# Nanobody swaps against a DUF6484 domain-containing protein

The target is a DUF6484 domain-containing protein from Candidatus Defluviicoccus seviourii.

Target sequence: MSSLRDKRSSRIEDPLASATPAVRLAGRGQEVVIGTITSVAANGDVKVNFAGTAAGLPVAALTTAVIGADDIGRRAALFFIEGDPARPLVLGLIREETTVVTAAGSDTQRAERGAALLDGERVVLTAQSEIELKCGKASITLTRAGKILIRGAYVLSRSSGANRIQGGSVEIN

Starting nanobody, numbered sequentially along the chain: QVQLQESGGGLVQAGGSLRLSCAASGSISSTASWGWYRQAPGKQREFVAISANGRTNYAGSVKGRFTISRDNAKNTVYLQMNSLEPEDTAVYYCNVHDGDDSYWGQGTQVTVSA

This is the structural model for those sequences.
């Protein structure tokens, strides 16, 4: 080890070694810190708690994630802008486990929210009551009752193959 | 206006237990966060525990020993402190964040003797 220390002294005098004070720049060696969303103001401003806050109090944070009042109490992944613990940046929320509880004999039931599946092979949208794709006056609505409503100022149905319309009855004005 | 009053502090031997209570006077929204903080002599105030939206989170130094809980009917939050160590000696503060407002109690002293 003594010869490595001597070589360390020689390498410190190396122009490349002396030219790399930037190797100590903020961000190198910085680790993700896990914090908690403590508050969300009416204007959307977020405060977080984490170990080592300078004043021991929640700190205002910038966020790359959409965070609302329902997210208060969730854990968040934090970085610190320029390594400054007074300047936390929320990178995202830690995903919570979802527990499915059957209704048989249970007093506790969690209602399933709407969902989207994006797996690169297909896109699946699910909702309990209604799905609506809307842009101005145009819309496509799917309801729990099984209705499909297509509305717009102009509707074109076109295919290079067959264009089939089938039902118990078909009405055309 | 909301006021917070802590109670349940005191002197306890190492290894012992205490339960702190914090009662709020006034209306607190269902999305408010309730927390416990502590400040030891000569040190900065530090986060201990938070309860919000059915979630709880703890400082690493107390995880597994302390439990935060809430009684909405009594408008009260609790901190159950087990396996107390001399390093837990501090003034413990209750805190509520409710929208843009932040409320603090006066604190209750917890002293853990060796």

All structures and outcomes here are computed predictions about the interface, not measurements.

## 1. What does R55E/D100R do to the nanobody?

Result: The variant ranks lower than the parent sequence, the best design so far. Binder R55, in CDR2, hydrogen-bonds to the target backbone at D70 and I72 and forms a salt bridge with target E96. Binder D100, in CDR3, bonds to the backbone of target A42. Glutamate might repel E96, but the variant cannot be placed reliably, and either charge reversal could be responsible.

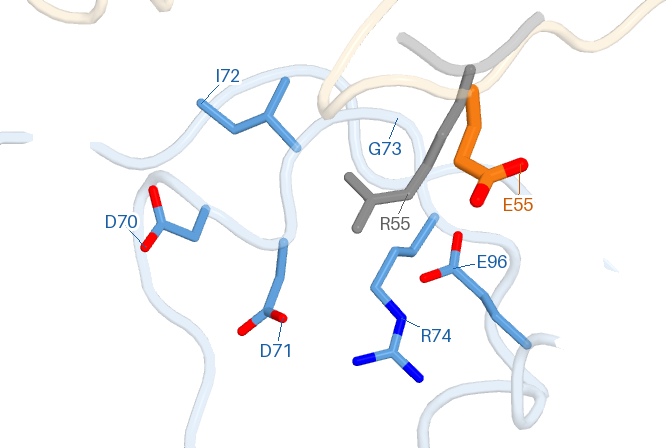
R55E overlaid on the parent pose near target D70, I72 and E96, with the old side chain gray, the new one orange and target residues blue. Here and below, any dashes link polar atoms that lie close in one sampled model; the discussion ignores those that don't recur across predictions.

## 2. How does D100S fare?

Result: The ranking is essentially unchanged, and the swap is not kept. Serine gives up the hydrogen bond to target A42 and only grazes target A41, which suggests that this bond contributes little.

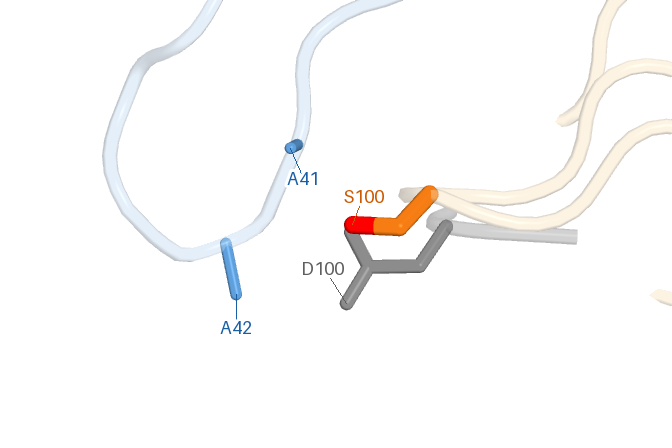
D100S beside target A41 and A42.

## 3. What happens with R55W/H97K?

Result: The pair is expected to reduce affinity greatly. Tryptophan cannot reproduce the salt bridge of binder R55, while lysine puts a charge where binder H97, in CDR3, rests against uncharged target T38, S39 and P58. Either could hurt, and no dependable pose emerges to tell them apart.

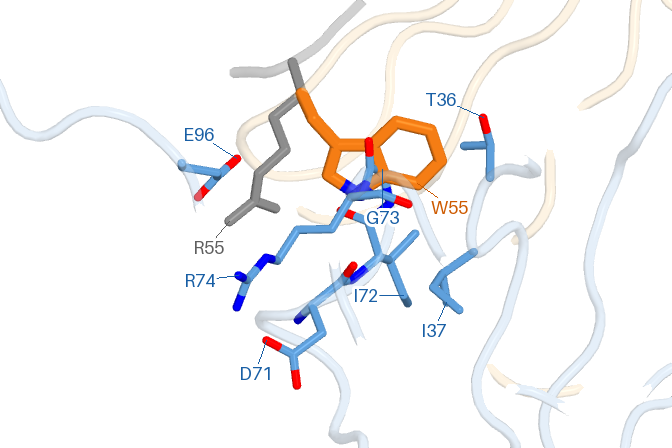
R55W overlaid on the parent pose near target I72, G73, R74 and E96.

## 4. What is the effect of A52M?

Result: This variant ranks far lower. Binder A52, in CDR2, sets its methyl group against target I72. Methionine is also hydrophobic but much longer, so crowding is a plausible cause, although its placement is uncertain.

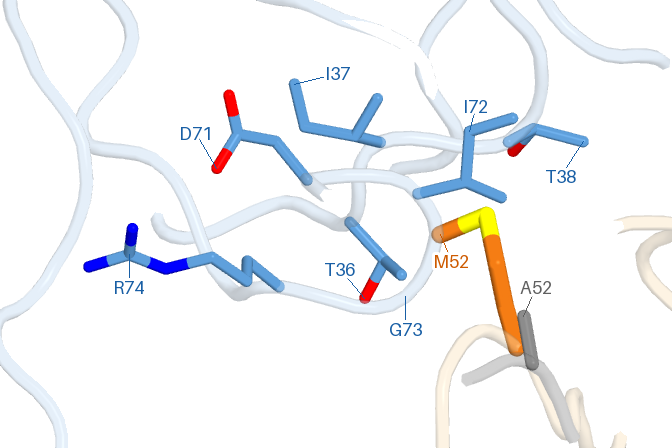
A52M overlaid on the parent pose near target T36, T38 and I72.

## 5. How does R55F compare?

Result: The swap is expected to reduce affinity. Besides making polar contacts, binder R55 lies against target G73 and R74. Phenylalanine offers bulk but no side-chain hydrogen bonds or charge. Its pose is unresolved, but the outcome suggests that arginine's polar contacts outweigh any repulsion from the positive target R74.

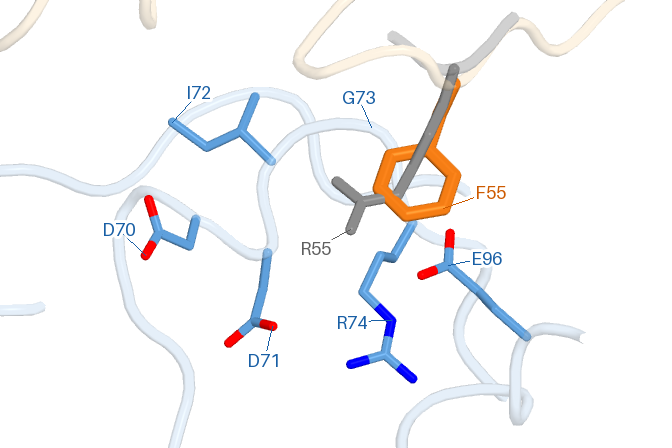
R55F overlaid on the parent pose near target G73, R74 and E96.

## 6. What does N57R do?

Result: It ranks much lower than the parent sequence. Binder N57, in CDR2, hydrogen-bonds to the backbone of target G73 and touches target T36 and R75. A long, positive side chain might crowd this spot or repel R75, though there is no reliable pose to confirm either.

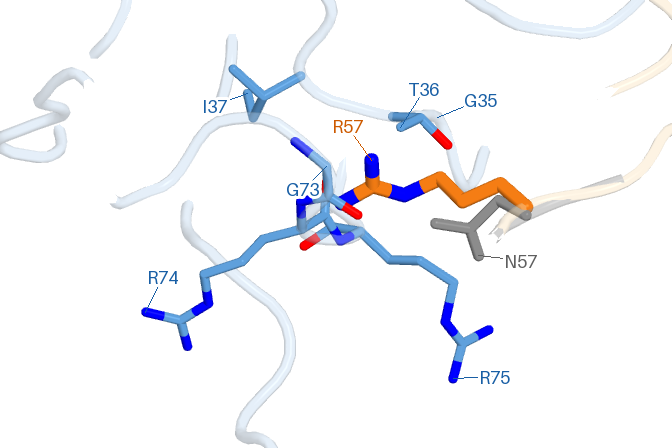
N57R overlaid on the parent pose near target T36, G73 and R75.

## 7. What comes of R55K/D100S?

Result: The variant ranks lower. Its contacts are uncertain, but D100S alone is neutral, which points to R55K. Lysine keeps the charge yet lacks arginine's broad guanidinium group, which can donate hydrogen bonds to the target backbone at D70 and I72 together.

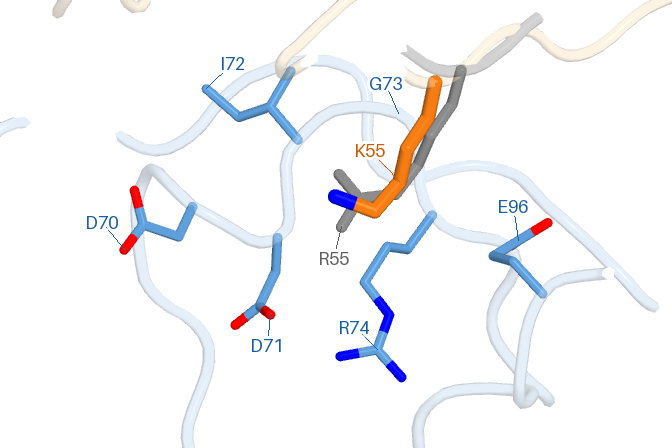
R55K near target D70, I72 and E96.

## 8. How does S33Q/W34F fare?

Result: A large reduction in affinity is expected. In CDR1, binder S33 hydrogen-bonds to the backbone of target T38, while binder W34 makes no lasting target contact. Glutamine may be too long for that bond, or phenylalanine may support the nanobody's fold less well. Without a trustworthy pose, both remain possible.

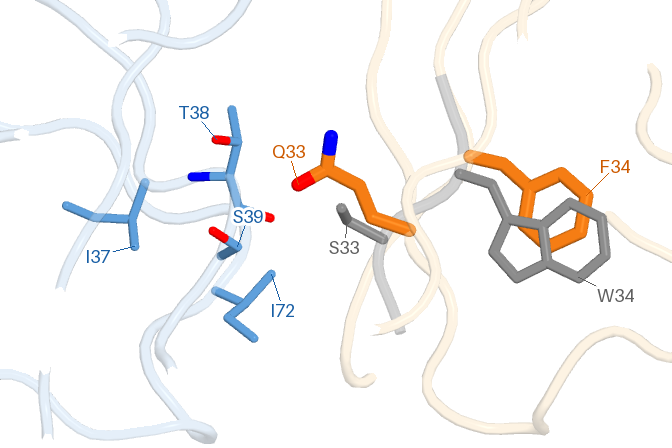
S33Q/W34F near target I37, T38, S39 and I72.

## 9. What happens with T31E/D100Q?

Result: This pair ranks lower. Binder T31, in CDR1, touches target A69, which is followed by the acidic D70 and D71, so glutamate may be unwelcome there. The other swap alters the side chain that bonds to target A42. The new contacts are unclear, and neither swap is tested alone.

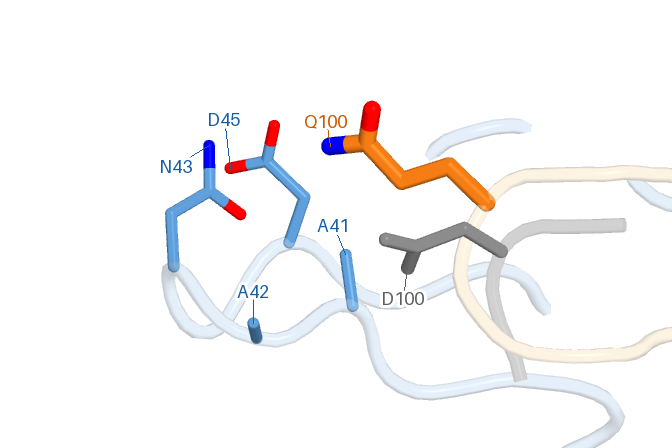
D100Q near target A41, A42, N43 and D45.

## 10. What is the effect of H97N/D100S?

Result: The variant ranks higher and becomes the parent sequence. Binder N97 still rests against target T38 but largely lets go of S39 and P58. Binder S100 only brushes target A41, and framework Q44 loses its hydrogen bond to target A54.

Since D100S alone is neutral, H97N is the likelier contributor. An amide may suit the polar surface at target T38 and S39 better than a ring, but the thinner contacts do not explain the gain.

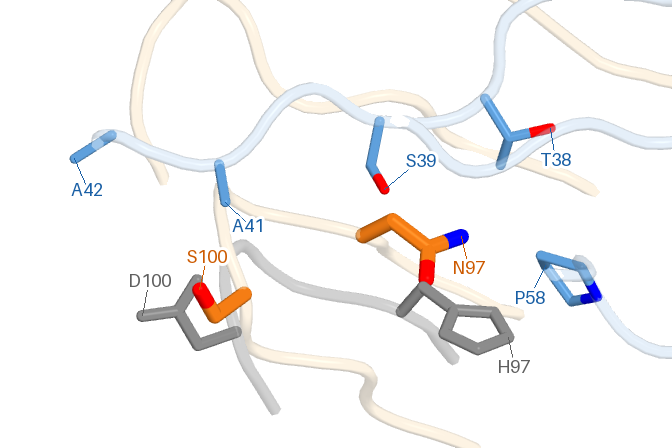
H97N/D100S near target T38, S39, A41, A42 and P58.

## 11. How does I28L/R55K compare?

Result: These swaps are expected to reduce affinity. Binder position 28 has no stable target contact before or after. Binder K55 keeps the salt bridge to target E96 and still meets G73 and R74, but the backbone hydrogen bonds to D70 and I72 disappear.

Added contacts from binder Y37 to target N49 and binder N53 to target D70 do not compensate. The lost bonds are the likely cause, although an effect of I28L cannot be excluded.

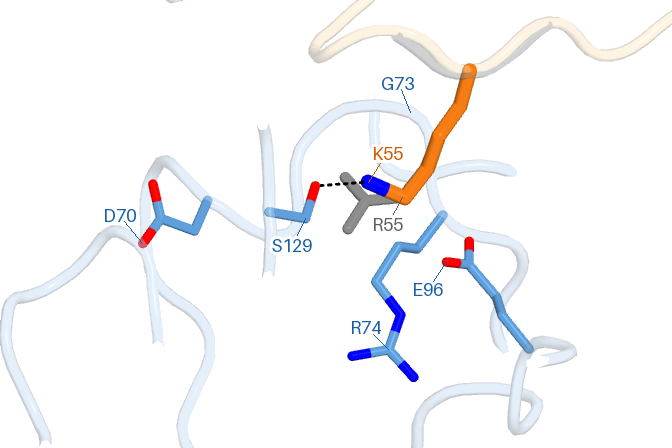
R55K near target D70, G73, R74 and E96, with the parent overlaid on the new pose.

## 12. What does G99L do?

Result: It ranks below the parent sequence. Glycine and leucine at this CDR3 position both just skim target S39, V40 and A41, so the contacts offer no explanation. The loop may need glycine's backbone flexibility.

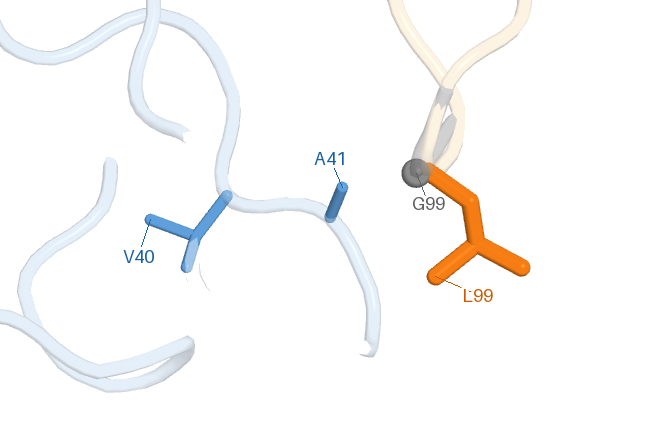
G99L beside target V40 and A41.

## 13. What comes of A52E/N95L?

Result: The variant ranks far lower. Glutamate brings bulk and charge where binder A52 meets the hydrophobic target I72, and leucine replaces binder N95, which only grazes target P58. The pose is unreliable and the swaps are not separated, but the outcome, like that of A52M, fits limited room at position 52.

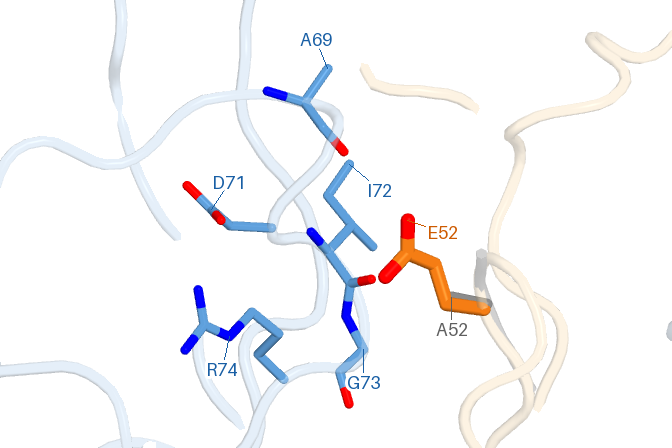
A52E overlaid on the parent pose near target A69, D71 and I72.

## 14. How does G54Q/N57Q fare?

Result: The pair is expected to enhance affinity, and both swaps join the parent sequence. Binder Q57 keeps the hydrogen bond to target G73 and the contact with R75, and adds a contact with T36 that the previous parent lacks. Binder Q54 lightly brushes target V101, where glycine has no consistent partner, and framework Q44 gains contact with target T53.

Glutamine's extra methylene may extend the reach of position 57 while preserving a neutral amide, but neither swap can be credited alone.

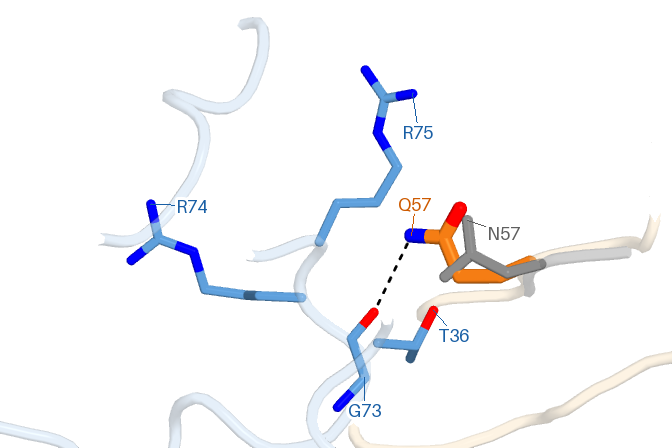
N57Q near target T36, G73, R74 and R75.

## 15. What happens with N97Q?

Result: This variant ranks higher and is carried forward. Binder N97 by now has only glancing contact with target T38, S39 and P58, whereas the longer Q97 settles against P58, probably fitting the proline ring better without adding charge.

The binder's framework contacts shift too, which may contribute. Y37 gains contact with target N49 and L57 and leaves G56, Q44 moves from target T53 to A54, and W104 leaves target L57.

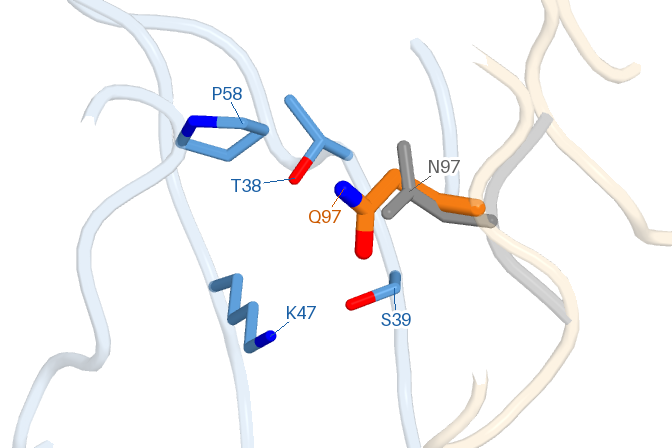
N97Q near target T38, S39, K47 and P58.

## 16. What is the effect of N53Y?

Result: Reduced affinity is expected, so the parent sequence stays. Binder N53, in CDR2, hydrogen-bonds to the target backbone at A69 and I72. Tyrosine loses these bonds and merely skims target D70 and I72, while binder T31 loses contact with A69. The ring probably cannot approach the backbone as the compact amide does.

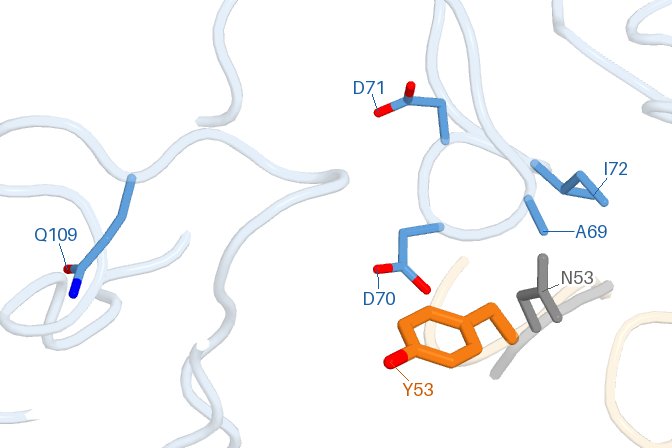
N53Y near target A69, D70 and I72.

## Which design ranks highest?

The best is variant 15, which carries G54Q/N57Q/H97Q/D100S relative to the starting nanobody. It ranks far higher than the start, and its interface is predicted with moderate confidence.

Final sequence: QVQLQESGGGLVQAGGSLRLSCAASGSISSTASWGWYRQAPGKQREFVAISANQRTQYAGSVKGRFTISRDNAKNTVYLQMNSLEPEDTAVYYCNVQDGSDSYWGQGTQVTVSA

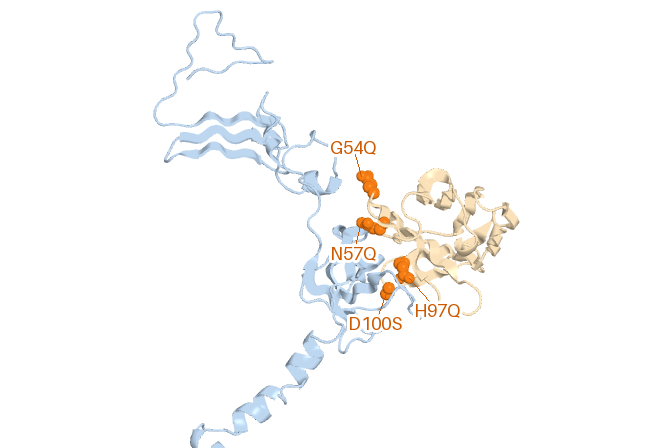
The final complex, with the target pale blue, the binder pale orange and side chains that differ from the start as orange spheres.

## What does this target want from a binder?

The predictions favor a CDR2 that hydrogen-bonds to the target backbone between A69 and G73. That means a compact amide at binder position 53, arginine at 55, which also pairs with target E96, and a neutral amide at 57. Position 52 is best left small against target I72. Glutamines at 54 and 57 are favored as a pair.

Elsewhere, the predictions favor glutamine at binder position 97, against target P58, and glycine at 99, while 100 tolerates serine. Binder T31 and S33 hold target A69 and T38. The unvaried framework also carries part of the modelled interface, with binder Y37, Q44, R45, F47 and W104 covering target N49, A54, L57 and P58 between them.

The predictions argue against bulk at binder positions 52 and 53, arginine at 57, leucine at 99, and every tested replacement for R55, even lysine with its matching charge.